Recognition of a Microviridae nonstructural protein by a minibinder

The surface that the binder covered on this nonstructural protein, from an unclassified member of the Microviridae, combined nonpolar strand and loop residues with a helical region and a few charged side chains. The binder, 74 residues long, met it mainly through its first and third helices.

Target sequence: MRVQLFSVFDTKSRIYLAPFVARSQVDATRQIASSFRDPQMKDTPVGQNPEDFELFLVGSFDDESGDMSVCKPTFVANLGNLRDDSRGSTVSS

Starting binder: MGEYATFMFGLELTYIIMNAKTEEEFKRKFRKLVRKLYRILREHGDFEMLRVAKKLRKFFFELALKAWKERISQ

Structure prediction before any mutation:
């Protein structure tokens, strides 16, 4: 299985946070949107000011071959927008 | 479900990078966090993502330890 590697960029400190994996970009954005319902997020900078954070695609990993690809960070979404979509008009959790 | 767990892992790992005071504390908290990730993935039956997470353990550790060392040196 080849998974995509993502990192969240903190636009205030201008650093990339520790990366995570998802099967697809749609899965990553969907799960981030739902994470804002988690009480644990209230105590994190991402949960408090998601508009300051941006999601980037940074590579992929194939768990069968061990192949790791790194790419130039490619903008995916602003986390504030992901939270707002989950609050206002979407049925997705 | 596995994507949620890996995202939360990344956020918690970032917290460890920013707040651990010693390398020993970093390593201890990293191991605890990884065991938590494996437990969550196993409990939800996401064995494909569990396999991925196990194969990426060293990658996450080396990347995070490097970032922690750079933070401490500032």
């Amino acid at each position: 299985m080849r998974v995509q590697l993502f990192s969240v960029f903190d636009t205030k400190s201008r650093i990339y946070l520790a990366p995570f994996v998802a099967r697809s970009q749609v899965d990553a954005t969907r799960q981030i949107a739902s994470s804002f319902r988690d009480p644990q997020m209230k105590d994190t900078p991402v949960g408090q000011n998601p508009e300051d954070f941006e999601l980037f695609l940074v590579g992929s990993f194939d768990d069968e071959s061990g192949d790791m690809s790194v790419c130039k960070p490619t903008f995916v979404a602003n986390l504030g927008n992901l939270r707002d979509d989950s609050r206002g008009s979407t049925v997705s959790s | 479900m596995g994507e949620y767990a890996t995202f939360m892992f990344g956020l918690e790992l970032t917290y460890i990078i920013m707040n651990a005071k010693t390398e020993e504390e970093f390593k201890r908290k990293f191991r605890k966090l990884v065991r938590k990730l494996y437990r969550i993935l196993r409990e939800h039956g996401d064995f494909e993502m569990l396999r991925v997470a196990k194969k990426l353990r060293k990658f996450f550790f080396e990347l995070a330890l490097k970032a922690w060392k750079e933070r401490i040196s500032q």

All structures and binding changes described here were predictions from computation, not experimental observations. Each step edited two binder residues and was compared with the running best, initially the starting design.

Step 1. F59L/F60I gave a large predicted loss. In the binder's third helix, Phe59 had rested on the target's Met68 and Phe60 on its Pro19. With both rings replaced by smaller aliphatic groups, the binder could not be placed reliably, so no contacts could be assessed.

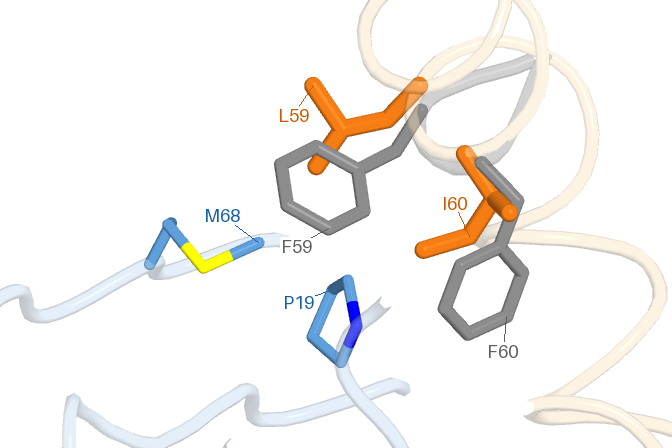
F59L/F60I beside target Pro19 and Met68, with old side chains gray, new ones orange and target residues blue. Throughout, dashed lines are the polar contacts of just the one model drawn; the text counts only contacts that most of the models share.

Step 2. The predicted effect of E3V/L11A was strongly negative. Glu3, in the binder's opening loop, had formed a salt bridge and a backbone hydrogen bond with target Arg23, whereas valine only grazed target Gln31. In the first helix, alanine lost Leu11's hold on target Met41. New hydrogen bonds to Gln31 evidently did not compensate.

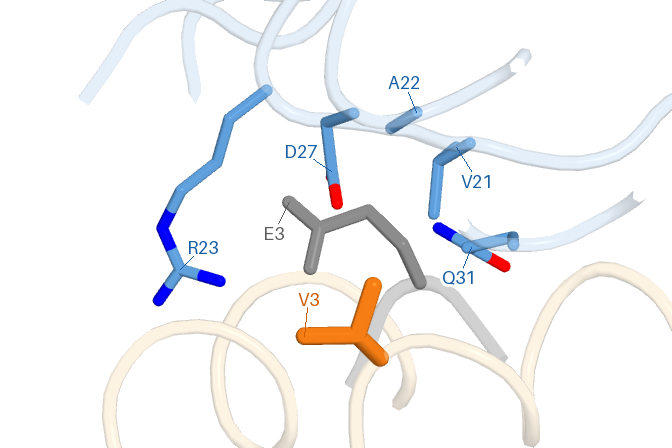
E3V with target Arg23, Asp27 and Gln31.

Step 3. V52I/F60N, both in the third helix, produced a large predicted loss. Isoleucine kept valine's contacts with target Val3 and Asp63 and added target Met1, while asparagine lost touch with target Pro19. A small polar amide was probably a poor substitute for a ring against proline, though the extra bulk at 52 may also have mattered.

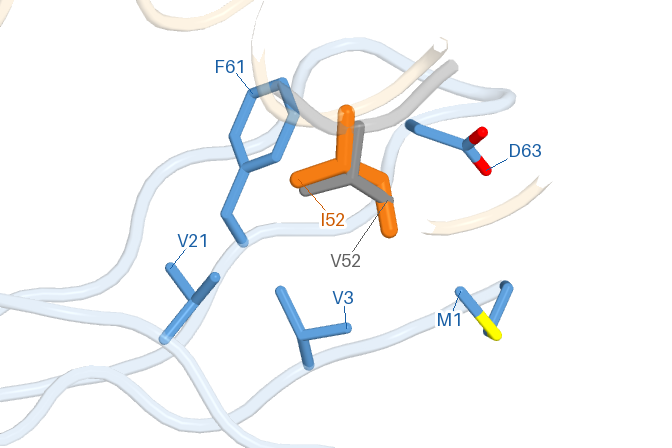
V52I with target Met1, Val3 and Asp63.

Step 4. Y4N/F60Y brought a large predicted gain and became the running best. In the opening loop, asparagine retained target Gln31 but gave up tyrosine's contacts with Ser35 and Asp38. Tyr60 kept a ring on target Pro19. Binder Glu3 left target Arg23 for Ser34, and binder Thr6 gained hydrogen bonds to Gln31. The smaller loop residue may have let the first helix settle better, but neither edit was tested alone.

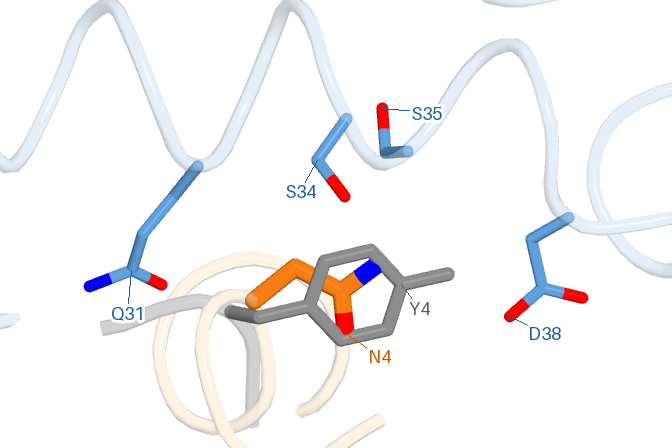
Y4N with target Gln31, Ser35 and Asp38.

Step 5. With A5V/F59L, the predicted effect was negative. Position 5, in the first helix, only brushed target Gln31 with either side chain. Leu59 scarcely reached target Met68, and binder Leu63 slipped off target Pro19. Thinner packing along the third helix was the likelier cause, and a new hydrogen bond from binder Tyr60 to the Pro19 backbone did not offset it.

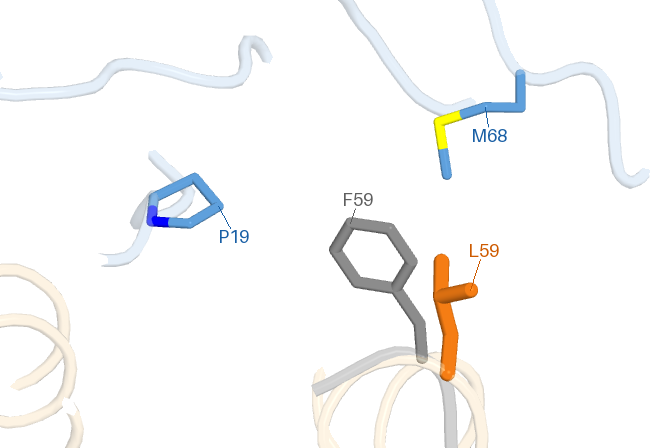
F59L with target Pro19 and Met68.

Step 6. E12D/Y60R led to a large predicted loss. Shortening the acid in the first helix left its faint contact with target Gln40 unchanged. Arg60, however, abandoned target Pro19 and only skimmed Phe20 and Val21. A flexible, charged chain seemed ill suited to covering proline's nonpolar ring.

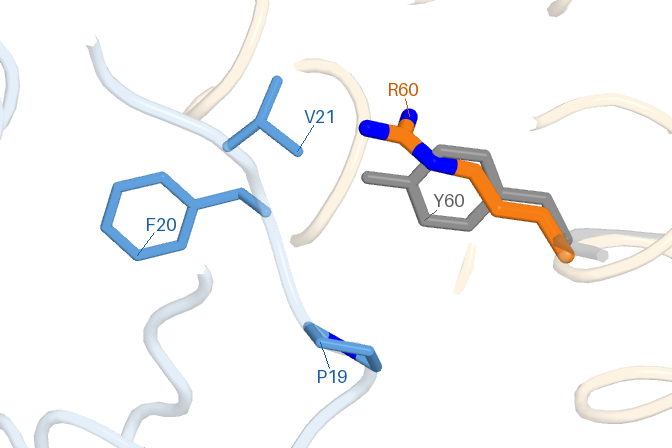
Y60R with target Pro19, Phe20 and Val21.

Step 7. For L11A/E48Q, the predicted effect was strongly negative. Ala11 again failed to reach target Met41. In the third helix, Gln48 still lay against target Met1 but, lacking a charge, lost glutamate's salt bridge with target Arg23. Both appearances of L11A thus coincided with a lost salt bridge, leaving its own cost uncertain.

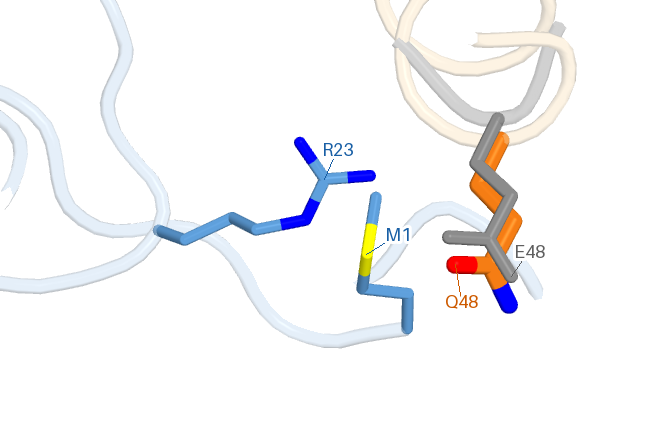
E48Q with target Met1 and Arg23.

Step 8. L13M/F59M left predicted binding about the same, and the running best stood. Met13, in the first helix, covered target Ala18 as leucine had, and Met59 preserved the contact with target Met68. A long, flexible nonpolar chain could apparently stand in at either position.

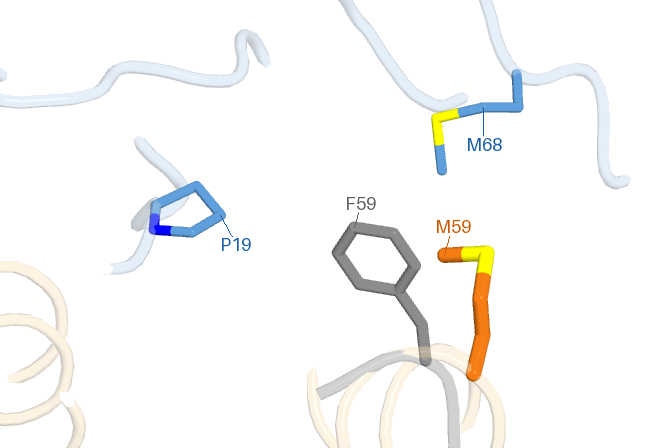
F59M with target Pro19 and Met68.

Step 9. F7H/G10E, both in the first helix, caused a large predicted loss. Phe7 had nestled among target Phe20, Gln31, Ile32 and Ser35; the more polar histidine packed against only Phe20 and Ile32, although it hydrogen-bonded to Ser35. Glu10 pressed on target Ala18 and Phe20, where glycine had made little contact. Binder Met8, Leu13 and Thr14 lost their packing on target Met41, Ala18 and Leu17, respectively, suggesting that the helix had been displaced.

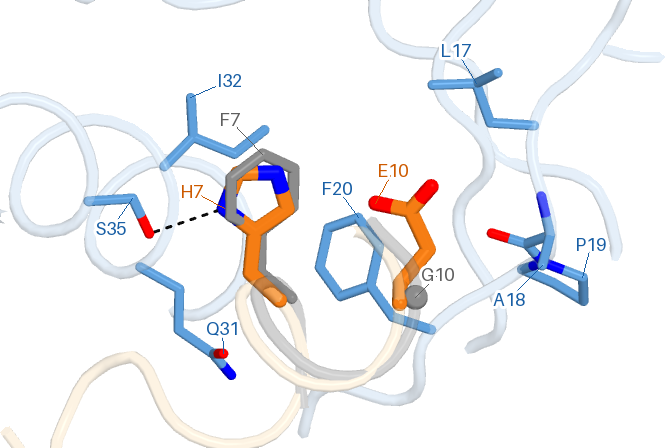
F7H/G10E with target Ala18, Phe20, Ile32 and Ser35.

Step 10. N4F/E48Y resulted in a predicted loss. Phe4 spread from target Gln31 onto Ser34, Ser35 and Asp38, while Tyr48 added target Val3 and Asp63 but forfeited the salt bridge with Arg23. Binder Thr6 lost its backbone hydrogen bond to Gln31. Broader packing apparently could not replace these polar interactions.

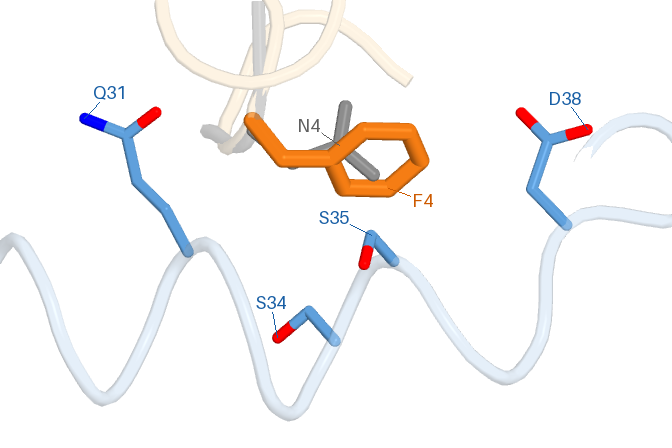
N4F with target Gln31, Ser34, Ser35 and Asp38.

Step 11. The predicted effect of F7Y/L13A was negative. Tyr7 reproduced phenylalanine's contacts, whereas Ala13 retained only a trace of leucine's packing on target Ala18. The contacts therefore pointed to the shortened side chain, although a cost from the added hydroxyl could not be excluded.

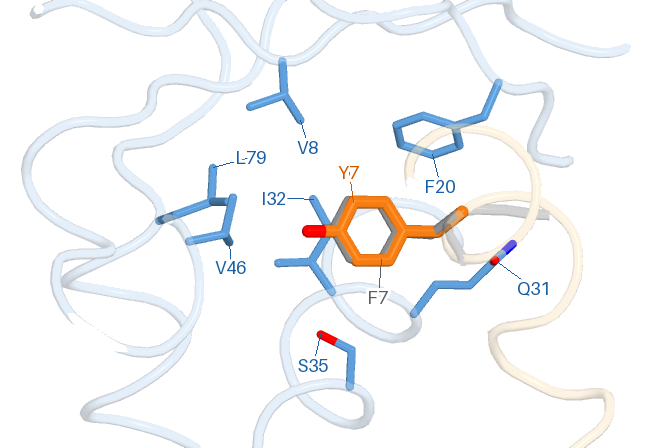
F7Y with target Phe20, Gln31, Ile32 and Ser35.

Step 12. E3Q/M49I made no appreciable predicted difference and was not kept. Gln3 lost glutamate's hydrogen bond to target Ser34. In the third helix, Ile49 stayed against target Arg23 but left Val21. Either these contacts were minor, or gains elsewhere, including a salt bridge from binder Lys55 to target Asp63, balanced them.

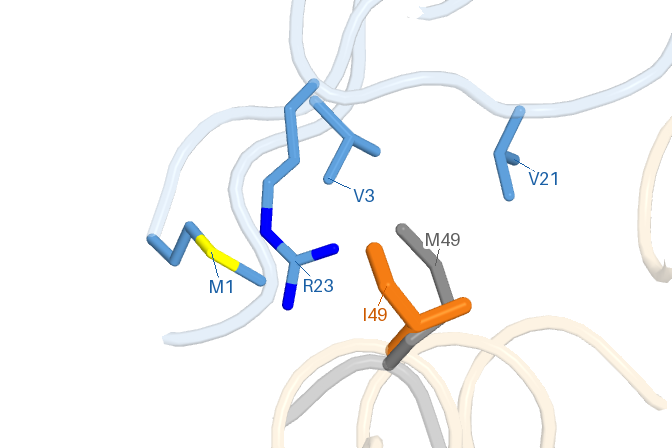
M49I with target Val21 and Arg23.

Step 13. After M8L/E12F, both in the first helix, predicted binding was essentially unchanged, as was the running best. Leu8 held target Met41 but released Gln40, while Phe12 lay against target Gln40 and Thr44, where glutamate had made little contact. This edge of the interface seemed to tolerate a redistribution of packing.

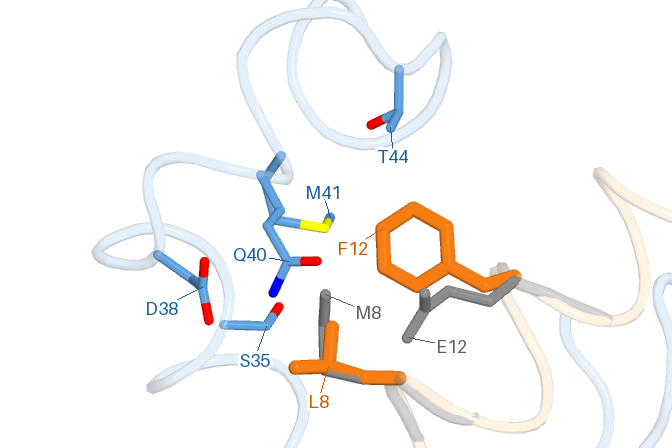
M8L/E12F with target Gln40, Met41 and Thr44.

Step 14. G10F/R51Q incurred a large predicted loss. Phe10 reached target Val8, Leu17, Ala18 and Phe20, but binder Met8, Leu13 and Thr14 lost the same packing as in step 9. That repetition suggested that a bulky residue at 10 wedged the first helix away. Gln51, in the third helix, also gave up arginine's salt bridge with target Asp63, which may have added to the loss.

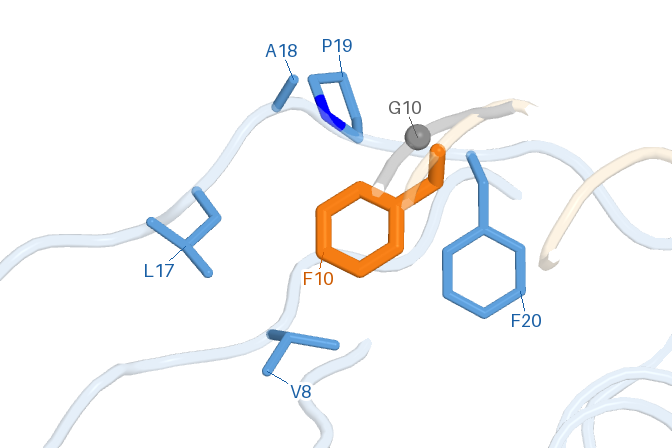
G10F with target Val8, Leu17, Ala18 and Phe20.

Step 15. M1N/F59W yielded a predicted gain and became the running best. At the binder's N-terminus, asparagine merely brushed target Ser34, where methionine had made no lasting contact. Trp59 kept target Met68 and extended to Leu5 and Pro19, and binder Tyr60 hydrogen-bonded to the Pro19 backbone. That bond had also appeared in steps without a gain, so the broad indole's coverage of the nonpolar patch was the more plausible explanation, though it was not isolated.

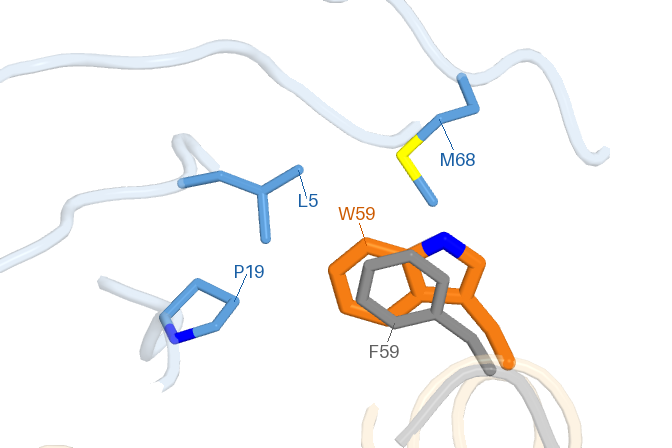
F59W with target Leu5, Pro19 and Met68.

Step 16. E3D/I17L was neutral in its predicted effect and was not carried forward. Asp3 formed a hydrogen bond with target Ser34, which glutamate only grazed in the running best. In the first helix, leucine lost isoleucine's faint contact with target Ala18. Both positions appeared peripheral.

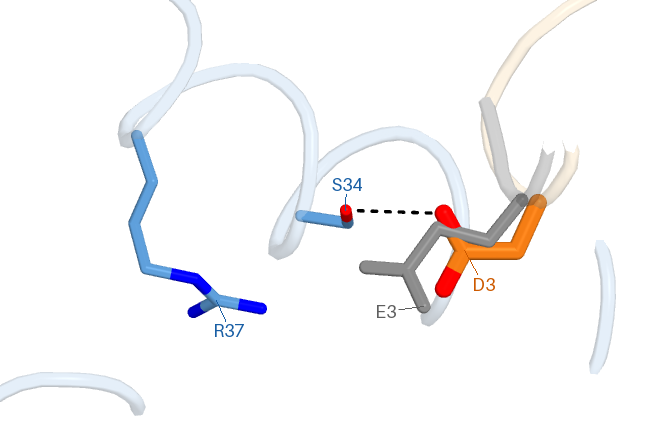
E3D with target Ser34 and Arg37.

Step 17. F7Y/E12Q produced no clear predicted change, leaving the running best in place. Tyr7 again matched phenylalanine's contacts, and Gln12 remained at the fringe of target Gln40. This tolerance of tyrosine strengthened the inference that L13A had caused the loss in step 11.

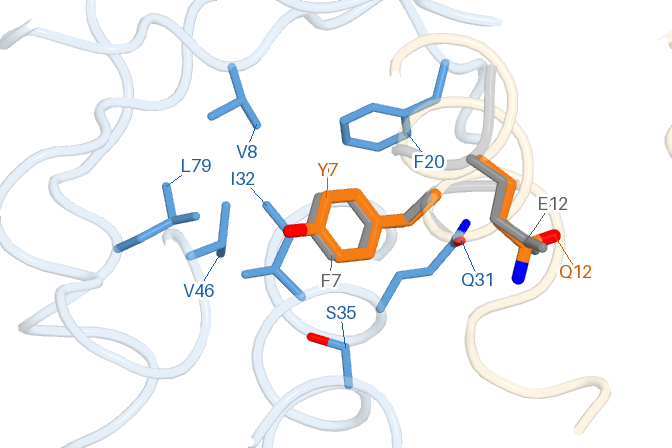
F7Y with target Phe20, Gln31, Ile32 and Ser35.

Step 18. With M49W/L63P came a large predicted loss. Trp49 added target Val3 and Ala22 to methionine's contacts, but Pro63 lost leucine's packing on target Pro19. Proline lacks the backbone NH needed for helical hydrogen bonding and may have distorted the binder's third helix; crowding by tryptophan was also possible.

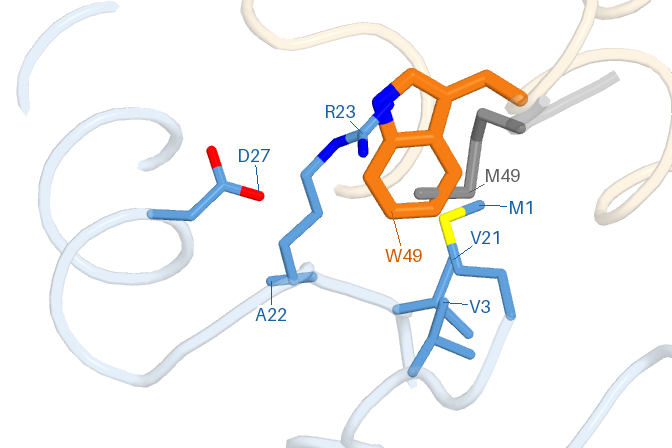
M49W with target Val3, Val21, Ala22 and Arg23.

Step 19. M49I/V52F had a strongly negative predicted effect. Ile49 again left target Val21, while Phe52 added target Met1 to valine's contacts with Val3, Phe61 and Asp63. Binder Thr6 lost its backbone hydrogen bond to target Gln31. Because M49I had been tolerated in step 12, the ring at 52 was the likelier cause, perhaps by propping the binder away from the target.

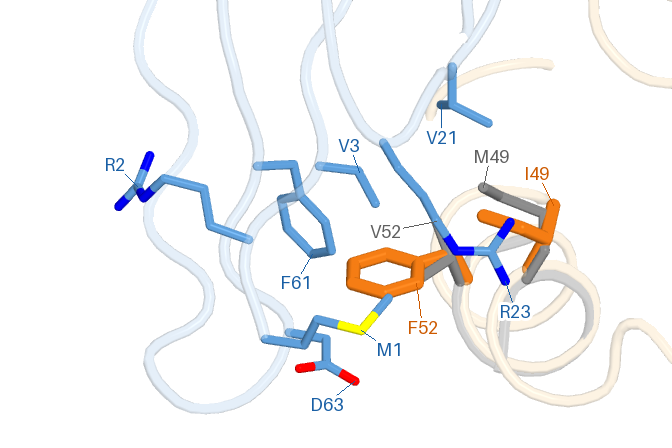
M49I/V52F with target Val3, Val21, Arg23 and Phe61.

The best design overall came from step 15. It carried M1N/Y4N/F59W/F60Y and showed a large predicted gain over the start, with a confidently modelled interface.

Final binder: NGENATFMFGLELTYIIMNAKTEEEFKRKFRKLVRKLYRILREHGDFEMLRVAKKLRKWYFELALKAWKERISQ

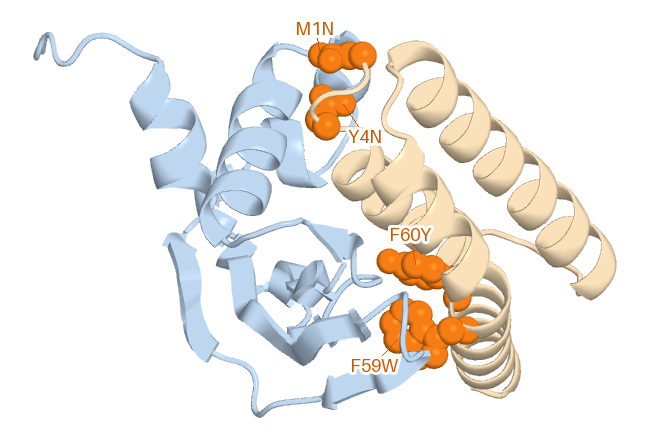
The final complex, with the target pale blue, the binder pale orange and the side chains that differ from the start as orange spheres.

Although paired edits left individual contributions uncertain, the predictions favored broad aromatic side chains on the binder's third helix: Trp59 across target Leu5, Pro19 and Met68, and Tyr60 on Pro19, with Leu63 alongside. They also favored a compact Val52 against target Val3 and Phe61, and complementary charges, with binder Asp46 and Glu48 at target Arg23 and binder Arg51 at target Asp63.

In the first helix, they favored phenylalanine or tyrosine at 7 against target Phe20 and Ile32, glycine at 10, and substantial nonpolar side chains at 8, 11 and 13 to cover target Met41 and Ala18. Binder Thr6 and Thr14, never edited, supplied hydrogen bonds to the target backbone. Asparagine at 4 was preferred to an aromatic ring, while positions 3, 12 and 17 were permissive in the improved designs. The changes to avoid, by these predictions, were added bulk at 10 or 52, alanine at 11 or 13, leucine at 59, a nonaromatic residue at 60, proline within the third helix and loss of the charges at 48 and 51.